# Fitting a nanobody to A-type ATP synthase subunit E

Let us begin with the surface that the binder covered: a patch of strands on A-type ATP synthase subunit E, bordered by loops and a helix. It offered exposed backbone, several hydrophobic side chains and a scattering of charges.

Here is the target: MSSLDKIVGKIIGDAKEEAARILNEAKSIAASMEEEAKKKADEVVQAEVSKFRQAKEEEVKRAVMEARIKAKERWLKEREALINQAIDKVKERLARLVGSPDYAKSLEALIEEAAVAIGGGDLLVQLNERDAKLSLDLEGIAKRVKEKTGVDTKIQLSEVKVQCMGGAVVSTRDGSFIYDNTLESRVRRQESALRLTAAKILFA

And here is the starting nanobody: QVQLVESGGGLVQAGGSLRLSCAASGSILGFEQIGWYRQAPGKQRELVAAIFNSGTLAYADSVKGRFTLSRDNAKNTVYLQMNSLKPEDTAVYYCNVLLGRQYWGQGTQVTVSS

Numbering runs sequentially along each chain, without an antibody scheme. Every structure and every effect you will meet was computed, not measured. Each variant was compared with the parent sequence, meaning the best design up to that point.

## 1. T56P

The T56P variant lost predicted binding strength against the parent sequence. In the binder's CDR2, T56 had rested against target Q163, and with proline no reliable complex emerged. Proline restricts the backbone and may have distorted this segment.

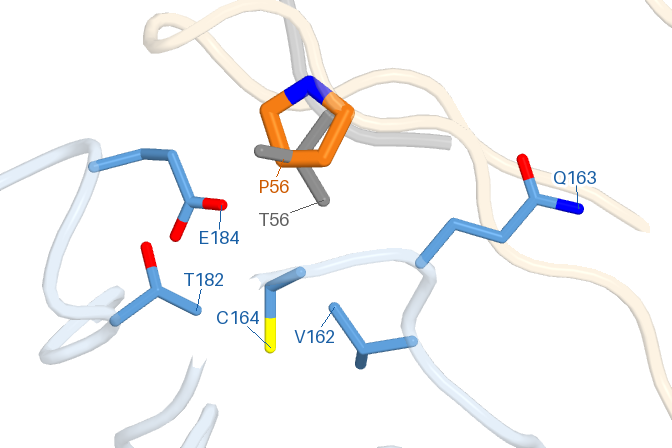
T56P on the parent's pose, with the old side chain gray, the new one orange, and target residues including Q163 and T182 blue. The close-ups each come from a single predicted structure, whose polar contacts are dashed; some don't hold up in repeat predictions, and the text doesn't count them.

## 2. S54R

With S54R in place, predicted binding fell. The small CDR2 serine had hydrogen-bonded to target D180 and touched E184 and S185 on the helix. The variant could not be placed with confidence, so arginine's bulk perhaps outweighed any attraction to those acids.

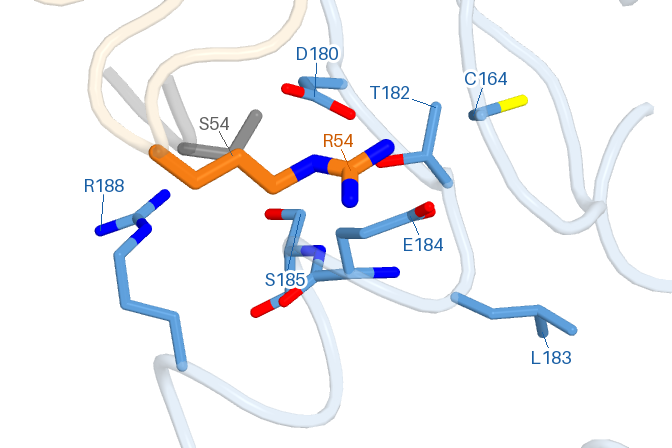
S54R on the parent's pose, near target D180, E184 and S185.

## 3. T56N+L98G

Once T56N+L98G was introduced, the modelled interaction strengthened greatly. N56 kept the contact with target Q163, reached C164 and E184, and hydrogen-bonded to T182. In CDR3, glycine gave up leucine's contact with target I178.

Elsewhere, binder Y37 and A60 met target G175 and E159 respectively, while binder S54 and Q102 lost hydrogen bonds. Asparagine's longer polar reach plausibly helped, but we cannot divide the credit. Both replacements were carried forward.

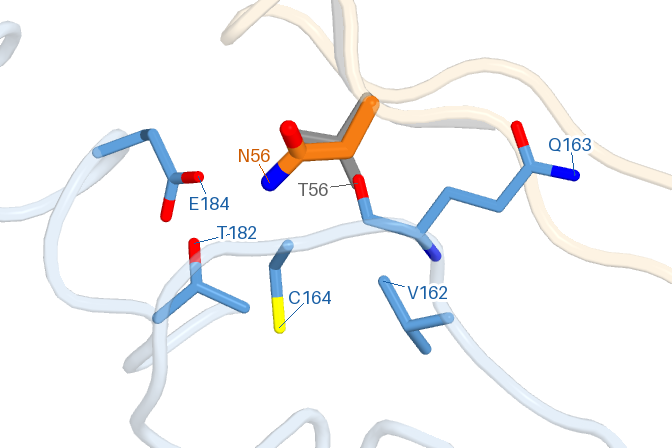
T56N beside target Q163, C164, T182 and E184.

## 4. F52Y

With F52Y, the nanobody likely ranked above the parent sequence as a binder. The CDR2 phenylalanine had lain against target V169 and D180. Tyrosine covered V162 and V169 and hydrogen-bonded to Q126, suggesting that a ring with a polar tip suited this hydrophobic patch and its polar rim. The replacement was kept.

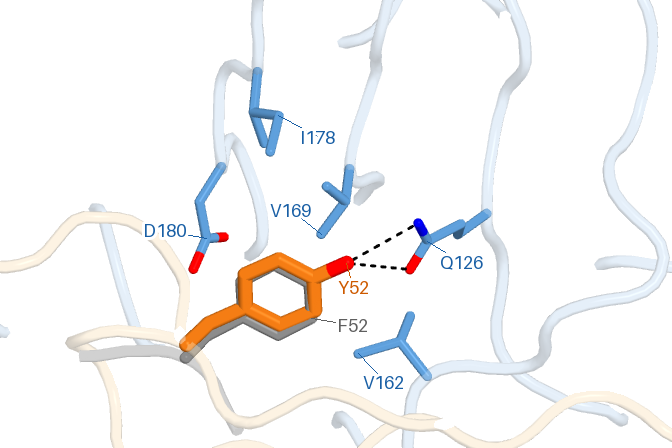
F52Y among target Q126, V162 and V169.

## 5. L57F+A58L

According to the model, L57F+A58L likely diminished binding sharply. Binder L57 had paired its backbone with target Q163, while A58 sat against target V162. No dependable pose remained, perhaps because leucine needed more room than alanine where the chains ran so close.

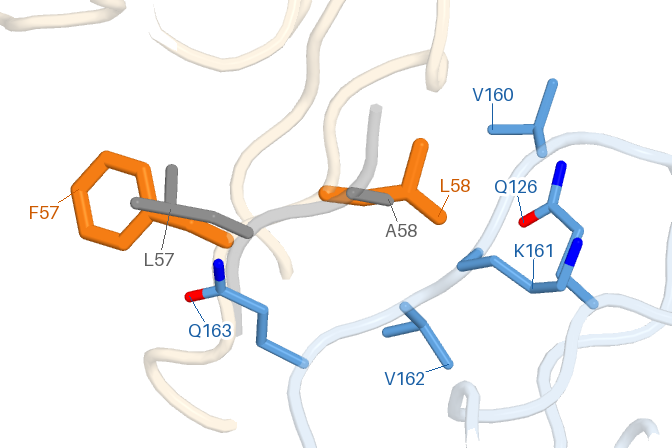
L57F+A58L alongside target K161, V162 and Q163.

## 6. Y52K+N56L

After Y52K+N56L, the predicted affinity was much lower. The replacements removed the ring covering target V162 and V169, along with the groups that bonded to Q126 and T182. Either change could explain why the binder's placement became uncertain.

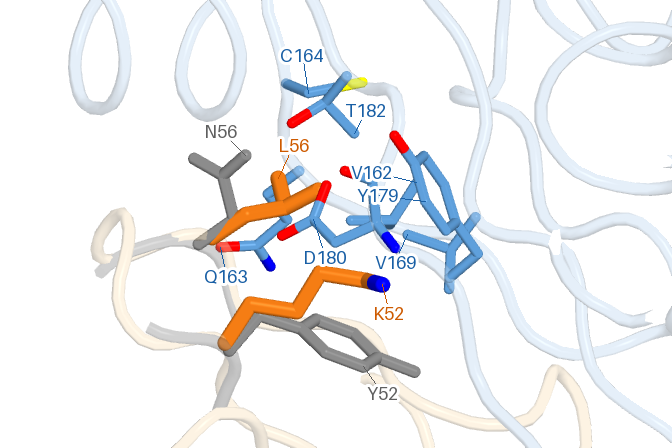
Y52K+N56L on the parent's pose, near target V162, V169 and T182.

## 7. S54N+L57P

The interaction computed for S54N+L57P lost much of the parent sequence's strength, and no trustworthy pose was found. Binder S54 had touched target E184, and L57 had bonded backbone to backbone with target Q163. Proline lacks an amide hydrogen, making it a natural suspect, although it was not tested alone.

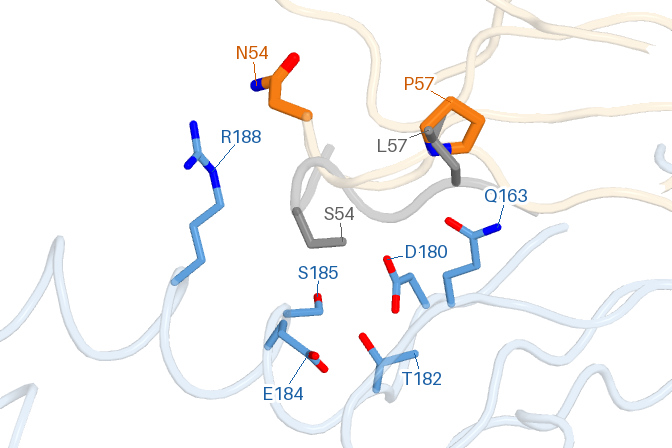
S54N+L57P on the parent's pose, near target Q163 and E184.

## 8. S54T+Y59A

With S54T+Y59A in place, predicted binding rose. Threonine, one methyl group larger than serine, touched target S185 as well as E184. Alanine preserved the backbone hydrogen bond to target K161, which required no ring, and framework S62 gained a hydrogen bond to target E159. This variant became the parent sequence.

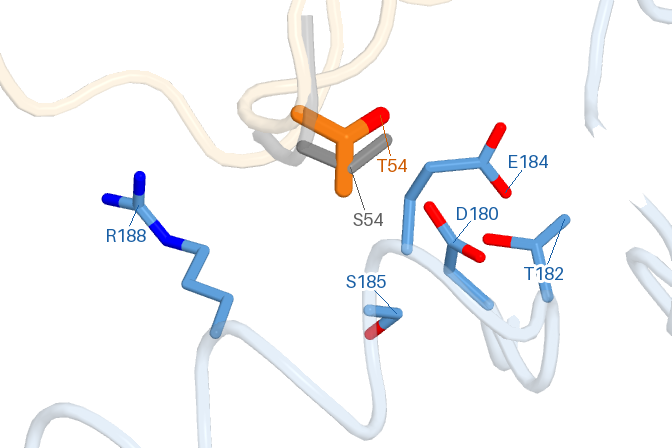
S54T beside target E184 and S185.

## 9. A58V+A59D

Once A58V+A59D was introduced, the modelled interaction weakened greatly. Binder A58 had contacted target V162, and A59 had paired with the backbone of target K161. With no convincing new pose, we can only suspect that branching or added charge disturbed this close fit.

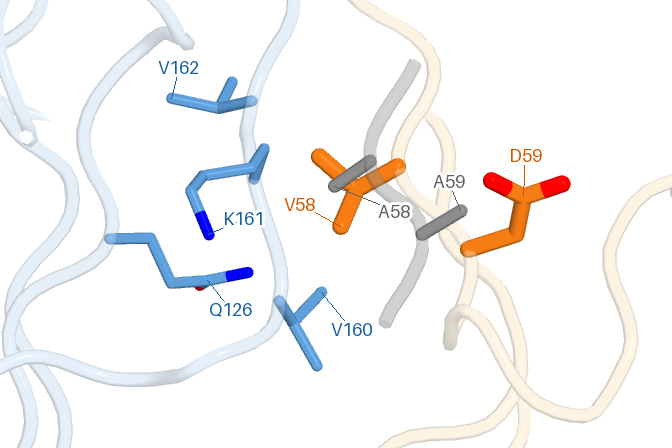
A58V+A59D alongside target V160, K161 and V162.

## 10. T54F+N56Y

With T54F+N56Y, the design likely ranked far below the parent sequence as a binder. T54 had nestled against target E184 and S185, and N56 against Q163 and C164. Two aromatic rings may have overfilled this space, and the model could not settle on a complex.

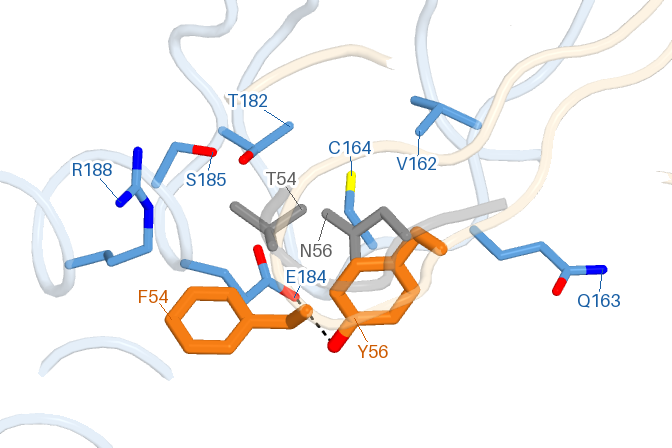
T54F+N56Y near target Q163, C164, E184 and S185.

## 11. A59Y

By the model's account, A59Y likely had no effect on binding. The restored tyrosine made the same backbone bond to target K161, although binder R45 and N53 lost hydrogen bonds to target D174 and R188 respectively. Notice what this reversal told us: the gain in variant 8 probably came from S54T. The parent sequence kept A59.

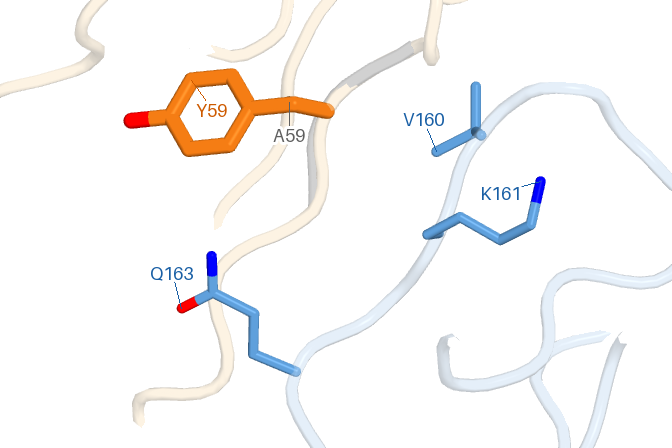
A59Y beside target V160, K161 and Q163.

## 12. N56F+A58L

After N56F+A58L, the expected affinity was far lower. Compact binder residues facing target Q163, C164 and V162 gave way to larger hydrophobic ones, leaving no credible pose. Crowding was again a plausible cause, at either position.

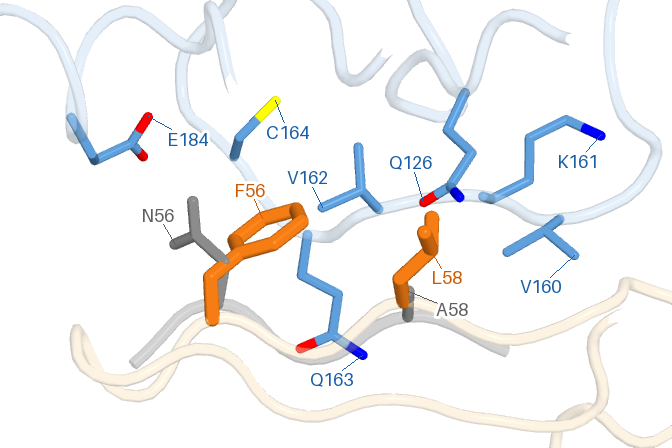
N56F+A58L on the parent's pose, near target V162, Q163 and C164.

## 13. L57V+Q102R

The L57V+Q102R variant roughly kept the predicted strength of the parent sequence. Valine retained the backbone bond to target Q163 and also leaned against that residue. In CDR3, arginine still touched target S176, reached I178 and bonded to the backbone of G175. Framework R45 lost its bond to target D174, possibly offsetting these additions. Neither replacement was retained.

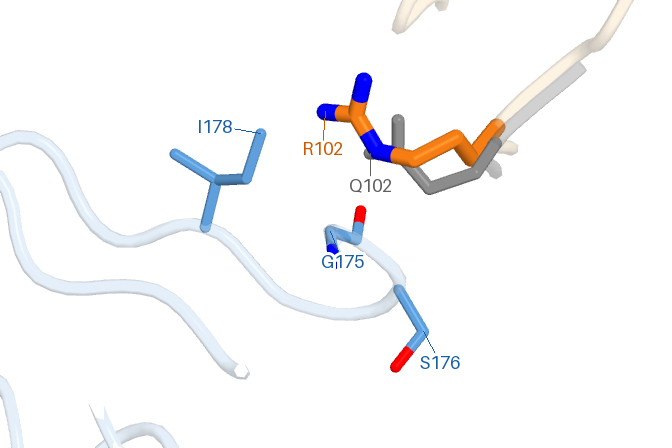
Q102R beside target G175, S176 and I178.

## 14. T54S+N56L

With T54S+N56L in place, computed binding fell steeply. Serine regained its hydrogen bond to target D180, and leucine touched V162, C164, T182 and E184. However, position 56 left target Q163, and binder N53 lost its hold on target R188. The new contacts apparently could not make up for the old ones.

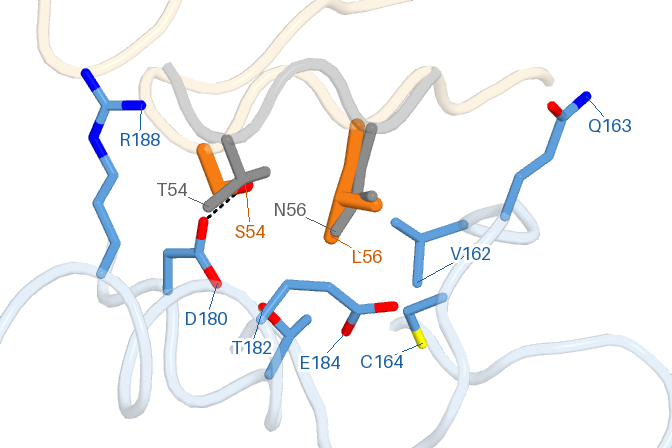
T54S+N56L among target Q163, D180, T182 and E184.

## 15. N53R

Once N53R was introduced, the predicted interaction persisted essentially unaltered. This CDR2 position still touched target R188, but lost its backbone hydrogen bond and brought two positive charges together. The contacts did not explain why that cost so little. The parent sequence kept N53.

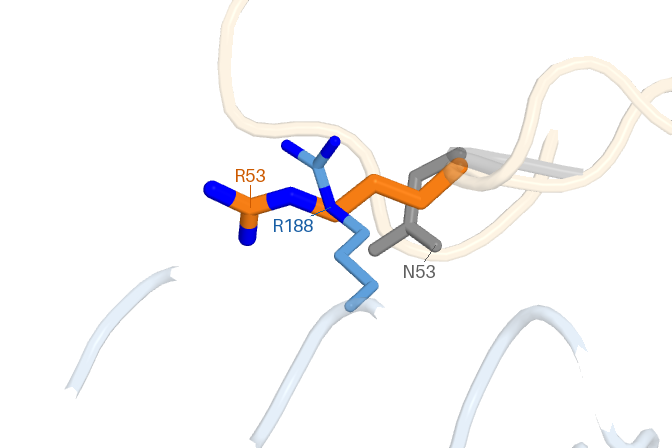
N53R next to target R188.

## 16. Y52L+N53Q

With Y52L+N53Q, the nanobody likely ranked far beneath the parent sequence. Leucine only grazed target V162, V169 and D180 and could not bond to Q126. Glutamine touched target R188 without the earlier backbone bond. The looser fit at either position may have contributed.

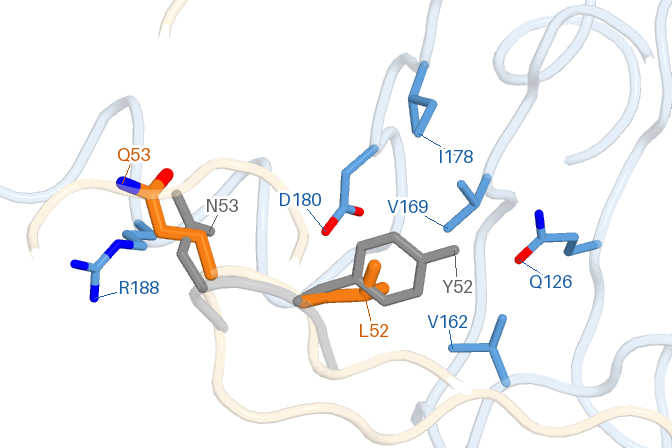
Y52L+N53Q near target Q126, V162, V169 and R188.

## 17. Y52F+L57T

The model indicated that Y52F+L57T likely diminished binding severely. The binder shifted, neither new residue held a stable contact, and its framework lost contacts with target D174 and E159. Remember that phenylalanine had sat against the target in earlier designs, so the missing hydroxyl was probably only part of the story.

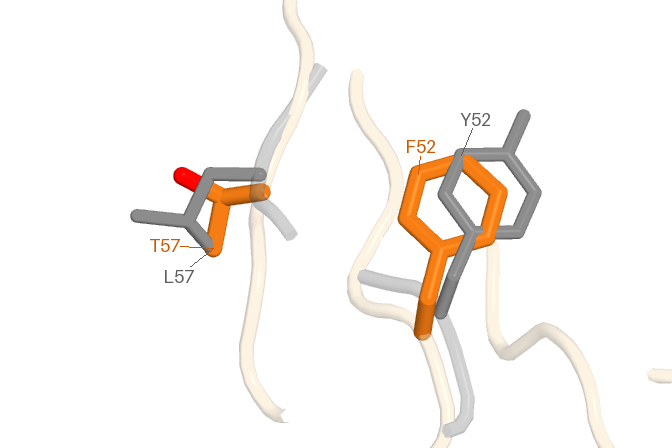
Y52F+L57T with the parent laid onto the new pose, and no target residue near enough to draw.

## 18. Y52V

After Y52V, the predicted affinity was much lower, and the binder had no well-defined position. Valine was presumably too short to cover target V162 and V169, and it had no hydroxyl for Q126. Hydrophobic character alone seemed insufficient here.

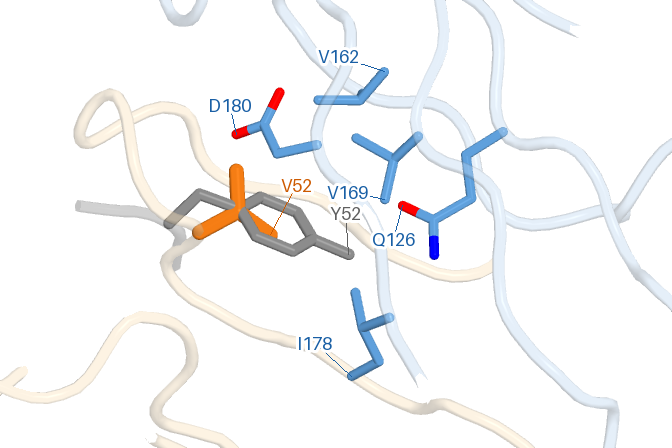
Y52V on the parent's pose, near target Q126, V162 and V169.

## What this target asked of a binder

The best design was variant 8, carrying F52Y+S54T+T56N+Y59A+L98G. It had a confidently modelled interface and was predicted to bind far better than the start.

Here is its sequence: QVQLVESGGGLVQAGGSLRLSCAASGSILGFEQIGWYRQAPGKQRELVAAIYNTGNLAAADSVKGRFTLSRDNAKNTVYLQMNSLKPEDTAVYYCNVGLGRQYWGQGTQVTVSS

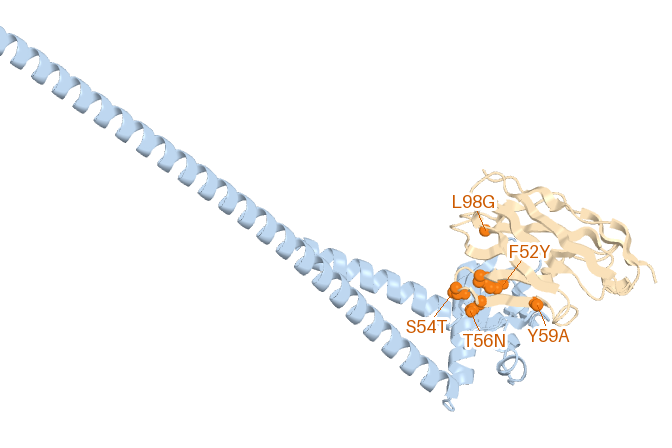
The whole final complex, with the target pale blue, the binder pale orange and side chains that differ from the start as orange spheres.

So what should you take away? The predictions favored an interface built around CDR2 and the adjoining framework, with binder positions 57, 59 and 61 pairing their backbones with target Q163, K161 and E159. Salt bridges from binder D61 to target K161 and from binder K64 to target E129 accompanied that pairing. Position 57 accepted leucine or, alongside Q102R, valine, and position 59 accepted alanine or tyrosine.

Among the binder's side chains, the predictions favored tyrosine at 52 to cover the target's valines and bond to Q126, threonine at 54 against the helix, asparagine at 56 beside target Q163 and C164, and alanine at 58 against target V162. They disfavored non-aromatic residues at 52, bulk at 54 or 58, large hydrophobic groups at 56, and proline at 56 or 57, although much of that evidence came from paired replacements. Above all, they favored keeping the backbones close, with compact side chains around one well-placed aromatic ring.